A tryptophan in a β-strand, flanked by two glycines, is the most distinctive residue of this site on the stress-response A/B barrel domain-containing protein from Dickeya. A nearby loop presents leucine, histidine and serine. The binder is a nanobody, and numbering runs sequentially along each chain. All structures and binding effects described here are computed predictions, not measurements.

Target sequence: MLFTFKNPYNWSSPAALEAEEITRSHPLHISEIRGWGCGRNITDRAVAADFVVLGMFDTQQDVAAYLVHSNHQVGVEKWKAIAEWNVVDIDLNSDLSHTYGLLRSLGMAGNNCLEVVGD

Starting nanobody: QVQLQESGGGLVQAGGSLRLSCTASGRTSGIDRMGWFRQAPGKDREFVAAIAWDDGSTDNAGSVKGRFTISRDNAKNTVYLQMNSLKPEDTAVYYCAAAVRPPGLPWFLEIYWGQGTQVTVSS

The predicted pose of the binder on its target:
Amino acid sequence: MLFTFKNPYNWSSPAALEAEEITRSHPLHISEIRGWGCGRNITDRAVAADFVVLGMFDTQQDVAAYLVHSNHQVGVEKWKAIAEWNVVDIDLNSDLSHTYGLLRSLGMAGNNCLEVVGD
Amino acid sequence: QVQLQESGGGLVQAGGSLRLSCTASGRTSGIDRMGWFRQAPGKDREFVAAIAWDDGSTDNAGSVKGRFTISRDNAKNTVYLQMNSLKPEDTAVYYCAAAVRPPGLPWFLEIYWGQGTQVTVSS
């Protein structure tokens, strides 16, 4: 997921800090989450989003359970007030160790991919 | 990979106590935090407690606050759950979980699970 702040919100806004904290805590409350990464934008590029979330799940059913989970919905309500977002859900190769190695290889090659397309 | 081994489950009367242990082995250098979840029959797995590996800060579910205490021994890669004042509704399979930062991906958490240990609280 890629979040872009609506005016006048930014990382100095208390609402943005609250939304970030709730999102970073989701793995503590949502057992379907198998992997989780978050990060703020570090550049001033015009096309850059402000925040990224990468979630990994075993099945599409686990994604569906995550989407309706009450802890996730609290995060959705916080972000809805301050940002717009885009999402892509991809089917990675089912070999988790292969997928894990691929993420590292992309980082080592200097790629800016925040979600990896398997295969 | 990280392997988690739970112990200490069993049968106890209401009002009693149990202590669960979970030891992490394998690639343990990246452990960010460890914790416990539980699953009662026919219910979803729910969060119980977690402890941050660095500073020892804890988080407990409201339903167990004041009754359960999580602690750690970093040298042994072990987390403990002290369960006091047990109630029949605490009956569940208790799962150890670890959030681990893979080498080269310090911004990412990979979640590992134990096989679970049964806790049964009789009325």
């Amino acid at each position: 997921m890629l979040f872009t702040f609506k005016n006048p919100y930014n990382w100095s806004s208390p609402a943005a800090l609250e939304a970030e904290e709730i999102t970073r805590s989701h793995p503590l409350h949502i057992s379907e989450i198998r992997g989780w990464g978050c990060g703020r934008n570090i550049t001033d590029r015009a096309v850059a989003a402000d925040f990224v979330v990468l979630g990994m799940f075993d099945t599409q059913q686990d994604v569906a359970a995550y989407l309706v989970h009450s802890n996730h919905q609290v995060g959705v309500e916080k972000w809805k007030a301050i940002a717009e977002w885009n999402v892509v859900d991809i089917d990675l190769n089912s070999d988790l160790s292969h997928t894990y190695g691929l993420l590292r290889s992309l980082g080592m090659a200097g790629n800016n991919c925040l979600e990896v397309v398997g295969d | 990979q990280v392997q988690l081994q739970e112990s200490g489950g069993g049968l106890v009367q209401a009002g009693g106590s149990l202590r669960l242990s979970c030891t992490a082995s394998g690639r343990t250098s990246g452990i960010d935090r460890m914790g416990w979840f539980r699953q009662a029959p026919g219910k979803d797995r729910e969060f119980v407690a977690a402890i941050a590996w660095d500073d020892g800060s804890t988080d407990n579910a409201g339903s167990v606050k004041g009754r359960f205490t999580i602690s750690r021994d970093n040298a042994k890669n072990t987390v403990y759950l002290q369960m006091n004042s047990l109630k029949p509704e605490d009956t569940a399979v208790y799962y150890c979980a670890a959030a681990v930062r893979p080498p080269g991906l310090p911004w990412f958490l990979e979640i590992y699970w134990g096989q679970g240990t049964q806790v049964t609280v009789s009325s």

At the start, the binder's CDR3 lies along the target strand from R34 to G37, while its framework and CDR1 meet target L28, H29 and S31. Each step alters the template, meaning the best design so far.

## Step 1: positions 33 and 110

The substitutions are R to Q at position 33 in CDR1 and E to P at position 110 in CDR3. Binder R33 rests against target L28, and E110 grazes target R34. The predicted effect is negative, so the template stays. No reliable pose emerges. Proline may distort CDR3 beside the target strand, but the loss of the arginine could also matter.

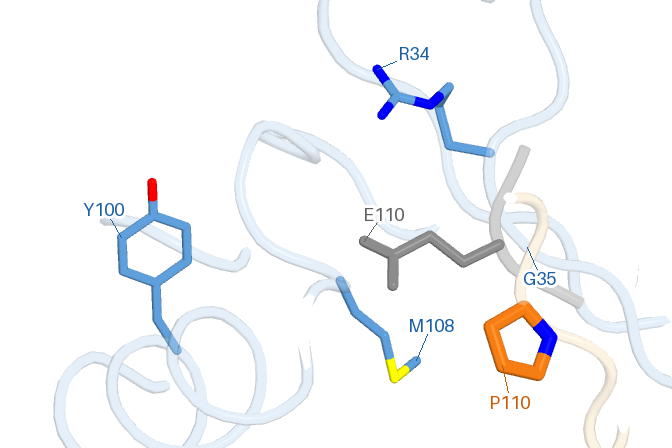
E to P at position 110 near target R34, G35 and Y100, with the old side chain gray, the new one orange and the target's residues blue. Throughout, dashed lines are the polar contacts of just the one model drawn; some don't hold up in repeat predictions, and the text doesn't count them.

## Step 2: position 108

This step changes F to Y at position 108, where the CDR3 phenylalanine covers target G35, W36, G37, L54 and M56. The variant ranks lower and is dropped. It cannot be placed on the target with confidence. The added hydroxyl is probably hard to accommodate on this largely nonpolar patch.

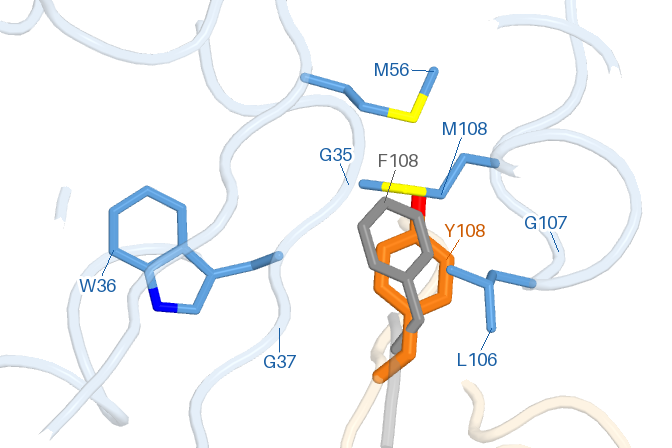
F to Y at position 108, with target G35, W36, G37 and M56.

## Step 3: positions 107 and 108

Two CDR3 aromatics change: W to Y at position 107 and F to L at position 108. Binder W107 lies on target G37, next to the patch under F108. The pair is predicted to diminish binding and is not kept. The pose is uncertain. Glycines leave a strand's backbone open to broad, flat rings, and smaller side chains may cover it less well.

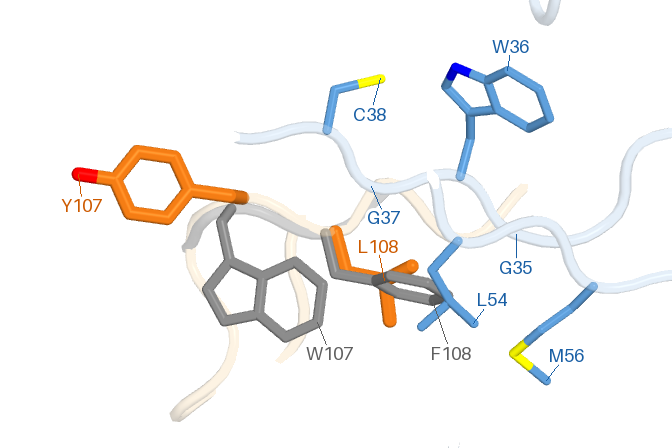
W to Y at position 107 and F to L at position 108, laid onto the template's pose beside target G35 to C38, L54 and M56.

## Step 4: positions 110 and 111

Here E to P at position 110 comes with I to S at position 111. Both old residues meet target R34: E110 only lightly, I111 through packing and a backbone hydrogen bond. The design ranks lower, leaving the template unchanged. No dependable pose is found. Serine offers less nonpolar surface, and proline may strain the backbone pairing, though neither is tested alone.

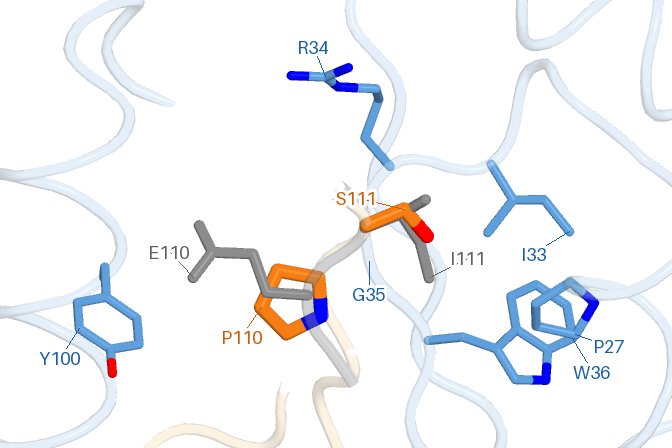
E to P at position 110 and I to S at position 111, overlaid on the template's pose near target P27, I33 and R34.

## Step 5: positions 102 and 109

CDR3 receives P to L at position 102 and L to I at position 109. Binder P102 has no lasting target contact, while L109 shares a backbone hydrogen bond with target W36. Together the substitutions are predicted to boost binding, and both enter the template.

The pose shifts, and binder L102 meets target Y100, L103 and R104. Binder I109 keeps the backbone bond and now also packs against W36. Elsewhere, binder P103 reaches target R104, W107 reaches target C38, and E110 hydrogen-bonds to target Y100. The wider contact area may help, as may isoleucine's preference for an extended backbone, but the credit cannot be divided.

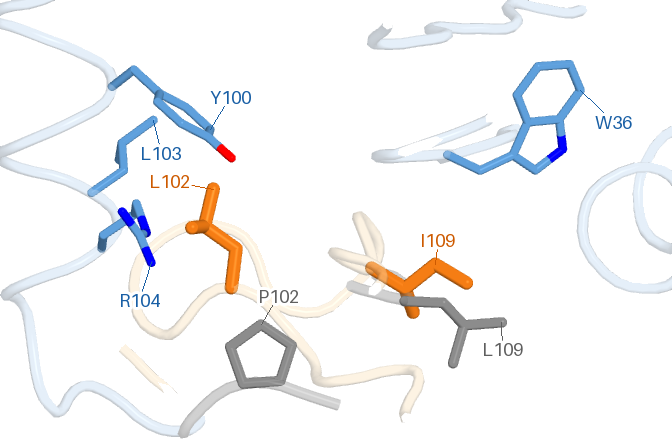
P to L at position 102 and L to I at position 109, with target W36, Y100, L103 and R104.

## Step 6: position 50

In CDR2, the substitution is A to N at position 50, where alanine only just reaches target L28. The predicted effect is positive, and N50 is carried forward.

The asparagine lies against L28 and hydrogen-bonds to its backbone, which plausibly anchors the target loop as a methyl group cannot. The pose moves again, bringing binder R33 against L28 and binder F37 against target H29 and I30. Binder R27 leaves the vicinity of target R104, perhaps easing charge repulsion. Binder L102 loses target Y100 and R104, so those contacts appear dispensable.

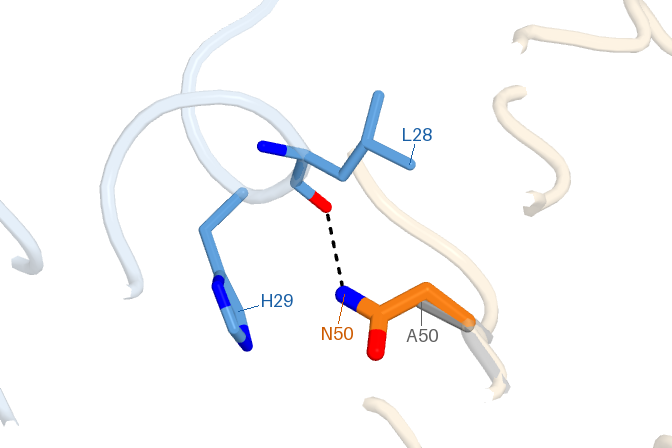
A to N at position 50 beside target L28 and H29, with the old binder laid onto the new pose.

## Step 7: positions 102 and 105

This step combines L to M at position 102 with L to W at position 105. Both CDR3 leucines brush target G107. Predicted binding is about the same, and the template keeps its leucines. M102 finds no stable partner, W105 skims target L54, and binder F108 loses target G37. The extra bulk seems to add little useful contact.

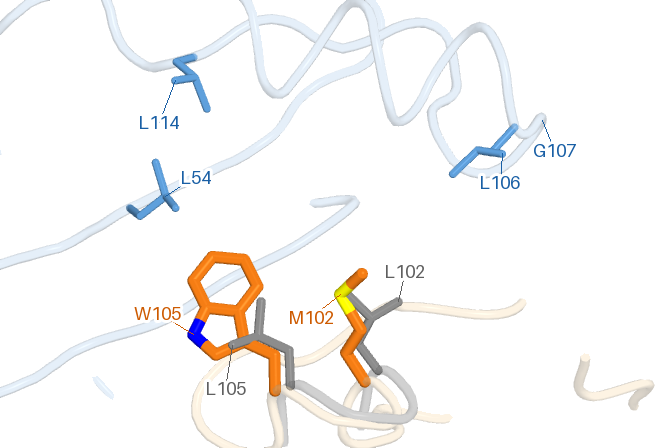
L to M at position 102 and L to W at position 105, near target L54, L106 and G107.

## Step 8: positions 107 and 111

The substitutions are W to V at position 107 and I to P at position 111. Binder W107 covers target G37, C38 and L54 and hydrogen-bonds to the C38 backbone. Binder I111 contacts target L28 and R34 and pairs with the R34 backbone. The variant ranks far lower and is discarded.

Its placement is unresolved. Valine has neither the indole's surface nor its hydrogen-bond donor, and proline lacks a backbone NH, so both ends of the strand contact may weaken at once.

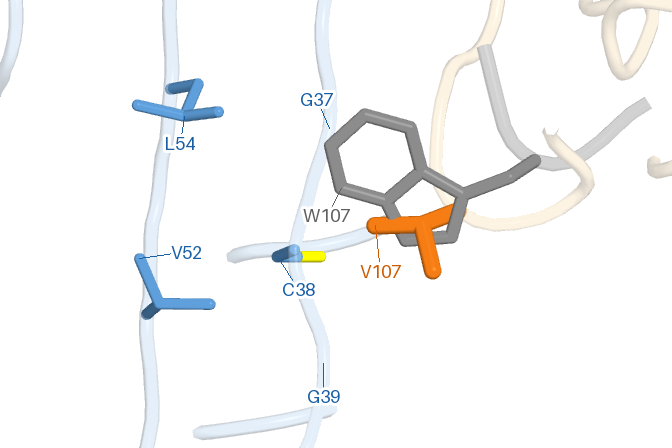
W to V at position 107, with target G37, C38 and L54.

## Step 9: positions 108 and 111

Next come F to D at position 108 and I to L at position 111. Binder F108 spans target G35 to G37, L54 and M56, while I111 sits against target L28 and R34. The predicted effect is strongly negative, and neither is kept.

In a shifted pose, D108 makes a backbone hydrogen bond with target W36 but none of the ring's packing. Binder W107 trades target G37 and C38 for M56, and I109 loses target P27. L111 retains the isoleucine's contacts and adds target P27 and I33. A charge on the nonpolar patch is therefore the likelier cause, although it is not isolated.

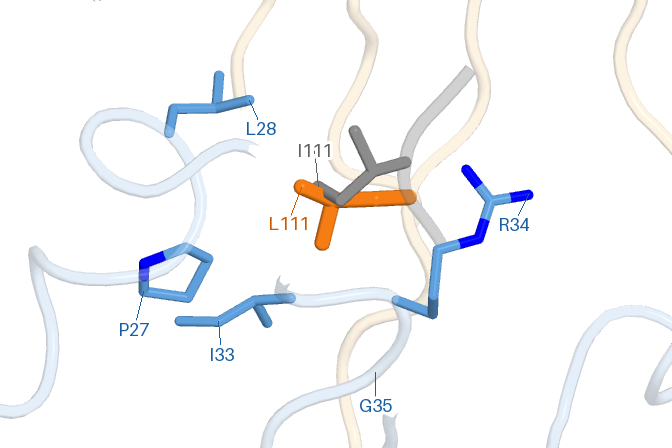
I to L at position 111, among target P27, L28, I33 and R34.

## Step 10: position 105

The single substitution is L to F at position 105, whose leucine has a glancing contact with target G107. It is predicted to diminish binding, so leucine stays. The phenylalanine makes no persistent contact. So small a change in contacts does not explain the result, especially as tryptophan is tolerated here in step 7.

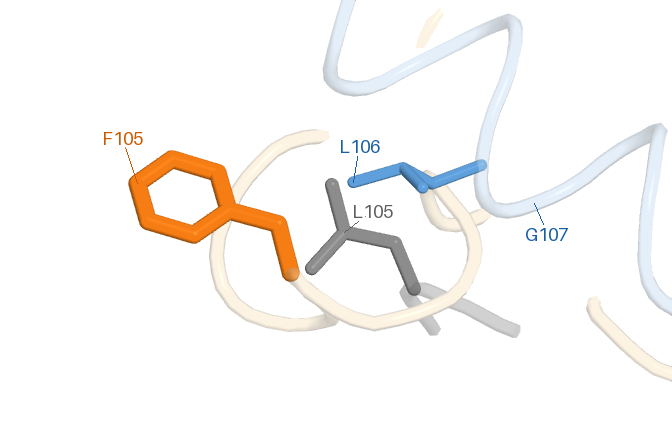
L to F at position 105, near target L106 and G107.

## Step 11: positions 109 and 110

Adjacent residues change: I to V at position 109 and E to M at position 110. Binder I109 touches target P27 and W36 and pairs with the W36 backbone, while E110 grazes target R34 and G35. The design ranks higher and becomes the template.

The pose adjusts, with V109 keeping both interactions with W36 and M110 settling against target M56. A flexible nonpolar chain probably suits this surface better than a carboxylate, though the predicted gain belongs to the pair.

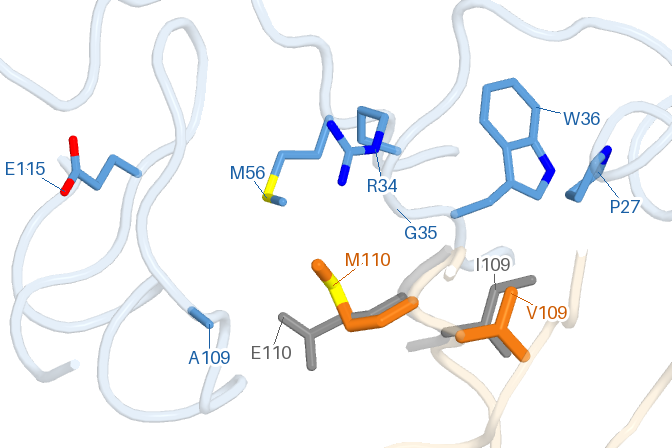
I to V at position 109 and E to M at position 110, with target P27, R34, W36 and M56.

## Step 12: position 109

The substitution is V to T at position 109, where valine leans on target W36 and bonds to its backbone. The predicted effect is neutral, and valine is retained. Threonine preserves the backbone pairing and exchanges the packing for a further hydrogen bond to the W36 backbone. Binder L102 gains target M108, and W107 gains target L54. These changes may roughly cancel.

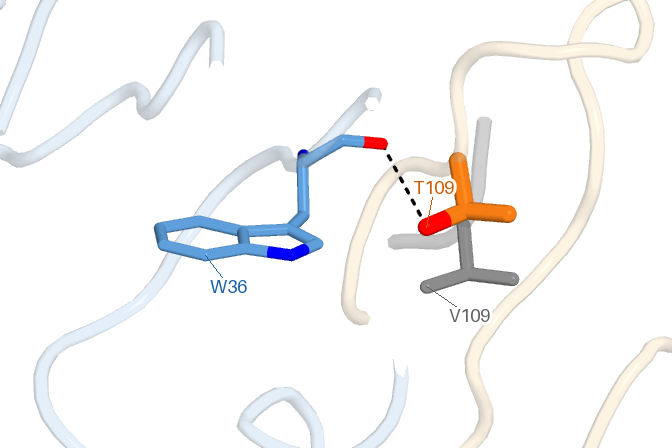
V to T at position 109, beside target W36.

## Step 13: position 108

This step makes F to G at position 108. In the template, the ring contacts target G35, W36, G37, L54 and M108. The variant ranks lower and is set aside. Glycine only skims W36 and G37. With no accompanying substitution, this suggests that the ring's coverage of the patch itself supports predicted binding.

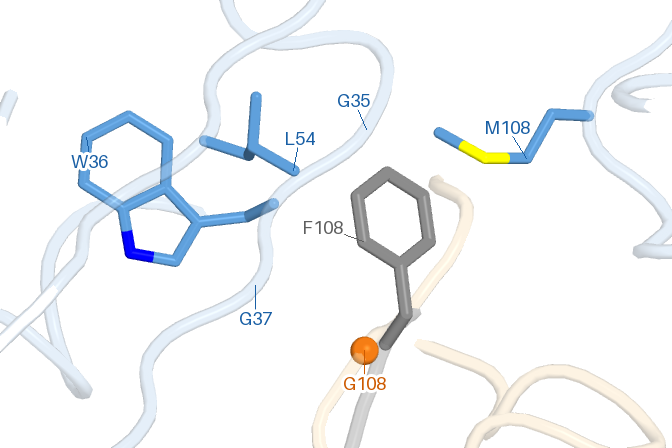
F to G at position 108, with target G35 to G37, L54 and M108.

## Step 14: positions 34 and 102

M to K at position 34 in CDR1 accompanies L to T at position 102. Binder M34 lightly touches target L28, as L102 does target L106 and M108. The ranking is essentially unchanged, and the template stands. K34 remains marginal, T102 rests on target L106, and binder W107 picks up target L54. Both positions seem peripheral in this pose.

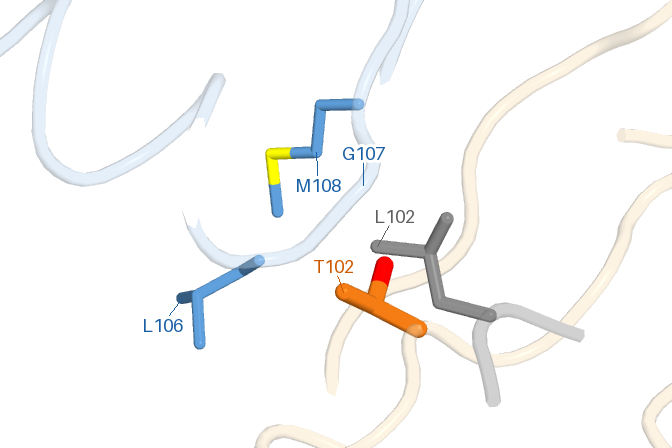
L to T at position 102, near target L106, G107 and M108.

## Step 15: positions 59 and 102

The substitutions are D to E at position 59 in CDR2 and L to S at position 102. Binder D59 lies against target H29 and hydrogen-bonds to it, while L102 brushes target L106 and M108. Predicted binding holds about level, and neither is adopted. E59 reproduces both H29 interactions, suggesting that either carboxylate can serve. S102 grazes target L106, and binder W107 again reaches target L54.

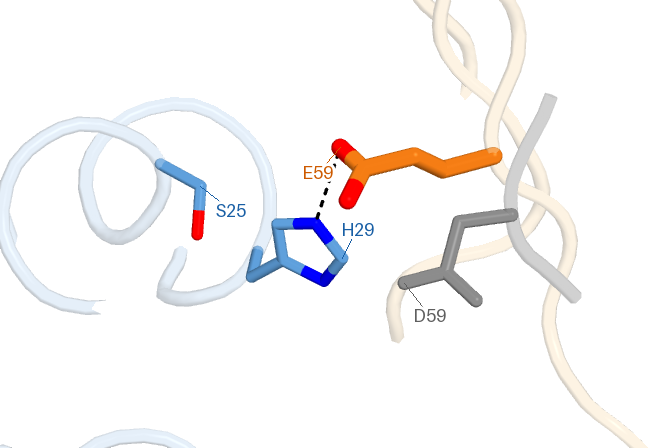
D to E at position 59, with target S25 and H29.

## Step 16: positions 59 and 108

Here D to R at position 59 is paired with F to T at position 108. The aspartate is hydrogen-bonded to target H29, and the phenylalanine covers target G35 to G37, L54 and M108. The pair is predicted to diminish binding sharply and is rejected.

R59 still touches H29, without the hydrogen bond, and forms a salt bridge with target E21. T108 contacts only G37, while binder W107 gains a backbone bond with target C38. The new polar interactions apparently cannot offset the missing ring and H29 bond, whose separate costs are unknown here.

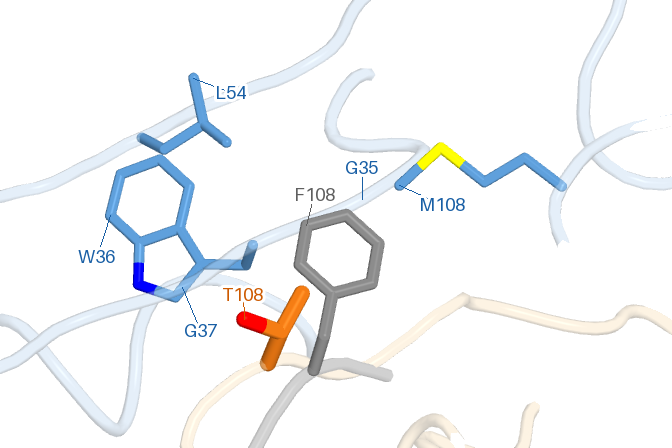
F to T at position 108, facing target G35 to G37, L54 and M108.

## Step 17: position 109

The substitution is V to A at position 109, where valine has both packing and a backbone bond with target W36. The variant ranks about the same, so valine stays. Alanine keeps only the bond, while binder W107 adds contact with target L54 and a hydrogen bond to the target C38 backbone. The backbone at 109 may matter more than its side chain, or W107 may compensate.

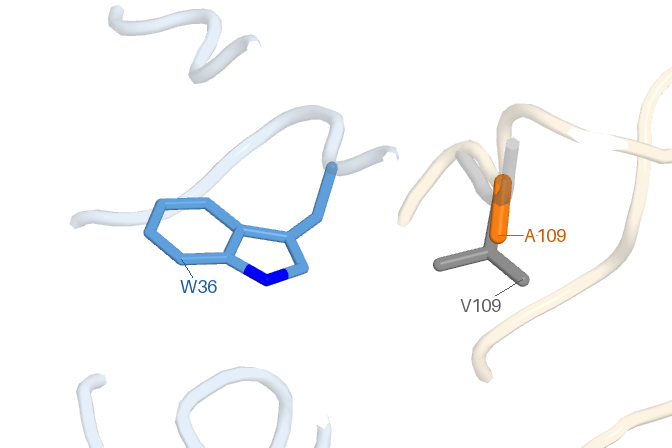
V to A at position 109, next to target W36.

## The resulting design

The best design is the template from step 11, which ranks far higher than the start and has a confidently predicted interface. It carries A to N at position 50, P to L at position 102, L to V at position 109 and E to M at position 110.

Final nanobody: QVQLQESGGGLVQAGGSLRLSCTASGRTSGIDRMGWFRQAPGKDREFVANIAWDDGSTDNAGSVKGRFTISRDNAKNTVYLQMNSLKPEDTAVYYCAAAVRLPGLPWFVMIYWGQGTQVTVSS

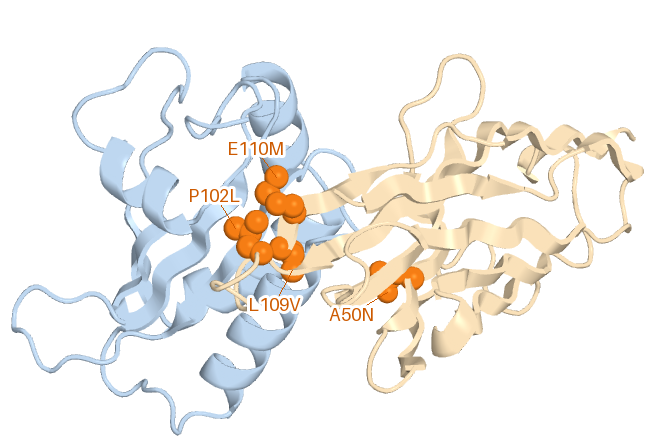
The whole final complex, with the target pale blue, the binder pale orange and side chains that differ from the start as orange spheres.

The predictions favor a CDR3 that pairs with the target strand, through backbone bonds from binder 109 to target W36 and from binder 111 to target R34. They favor the flat rings of W107 and F108 over the strand's glycines, with nonpolar M110 against target M56 and I111 against target L28, I33 and R34. Position 109 accepts valine, threonine or alanine, and position 102 tolerates varied side chains.

At the target's L28 to S31 loop, the models favor hydrogen-bonding partners: asparagine at binder 50 for the L28 backbone and a carboxylate at 59 for H29. Binder R33, F37, R45, F47 and W113 supply the surrounding packing.

The clearest thing to avoid is replacing binder F108, where even tyrosine lowers predicted binding. Phenylalanine at 105 is also disfavored. On the evidence of paired substitutions only, the predictions also argue against shrinking W107 or placing proline at 110 or 111.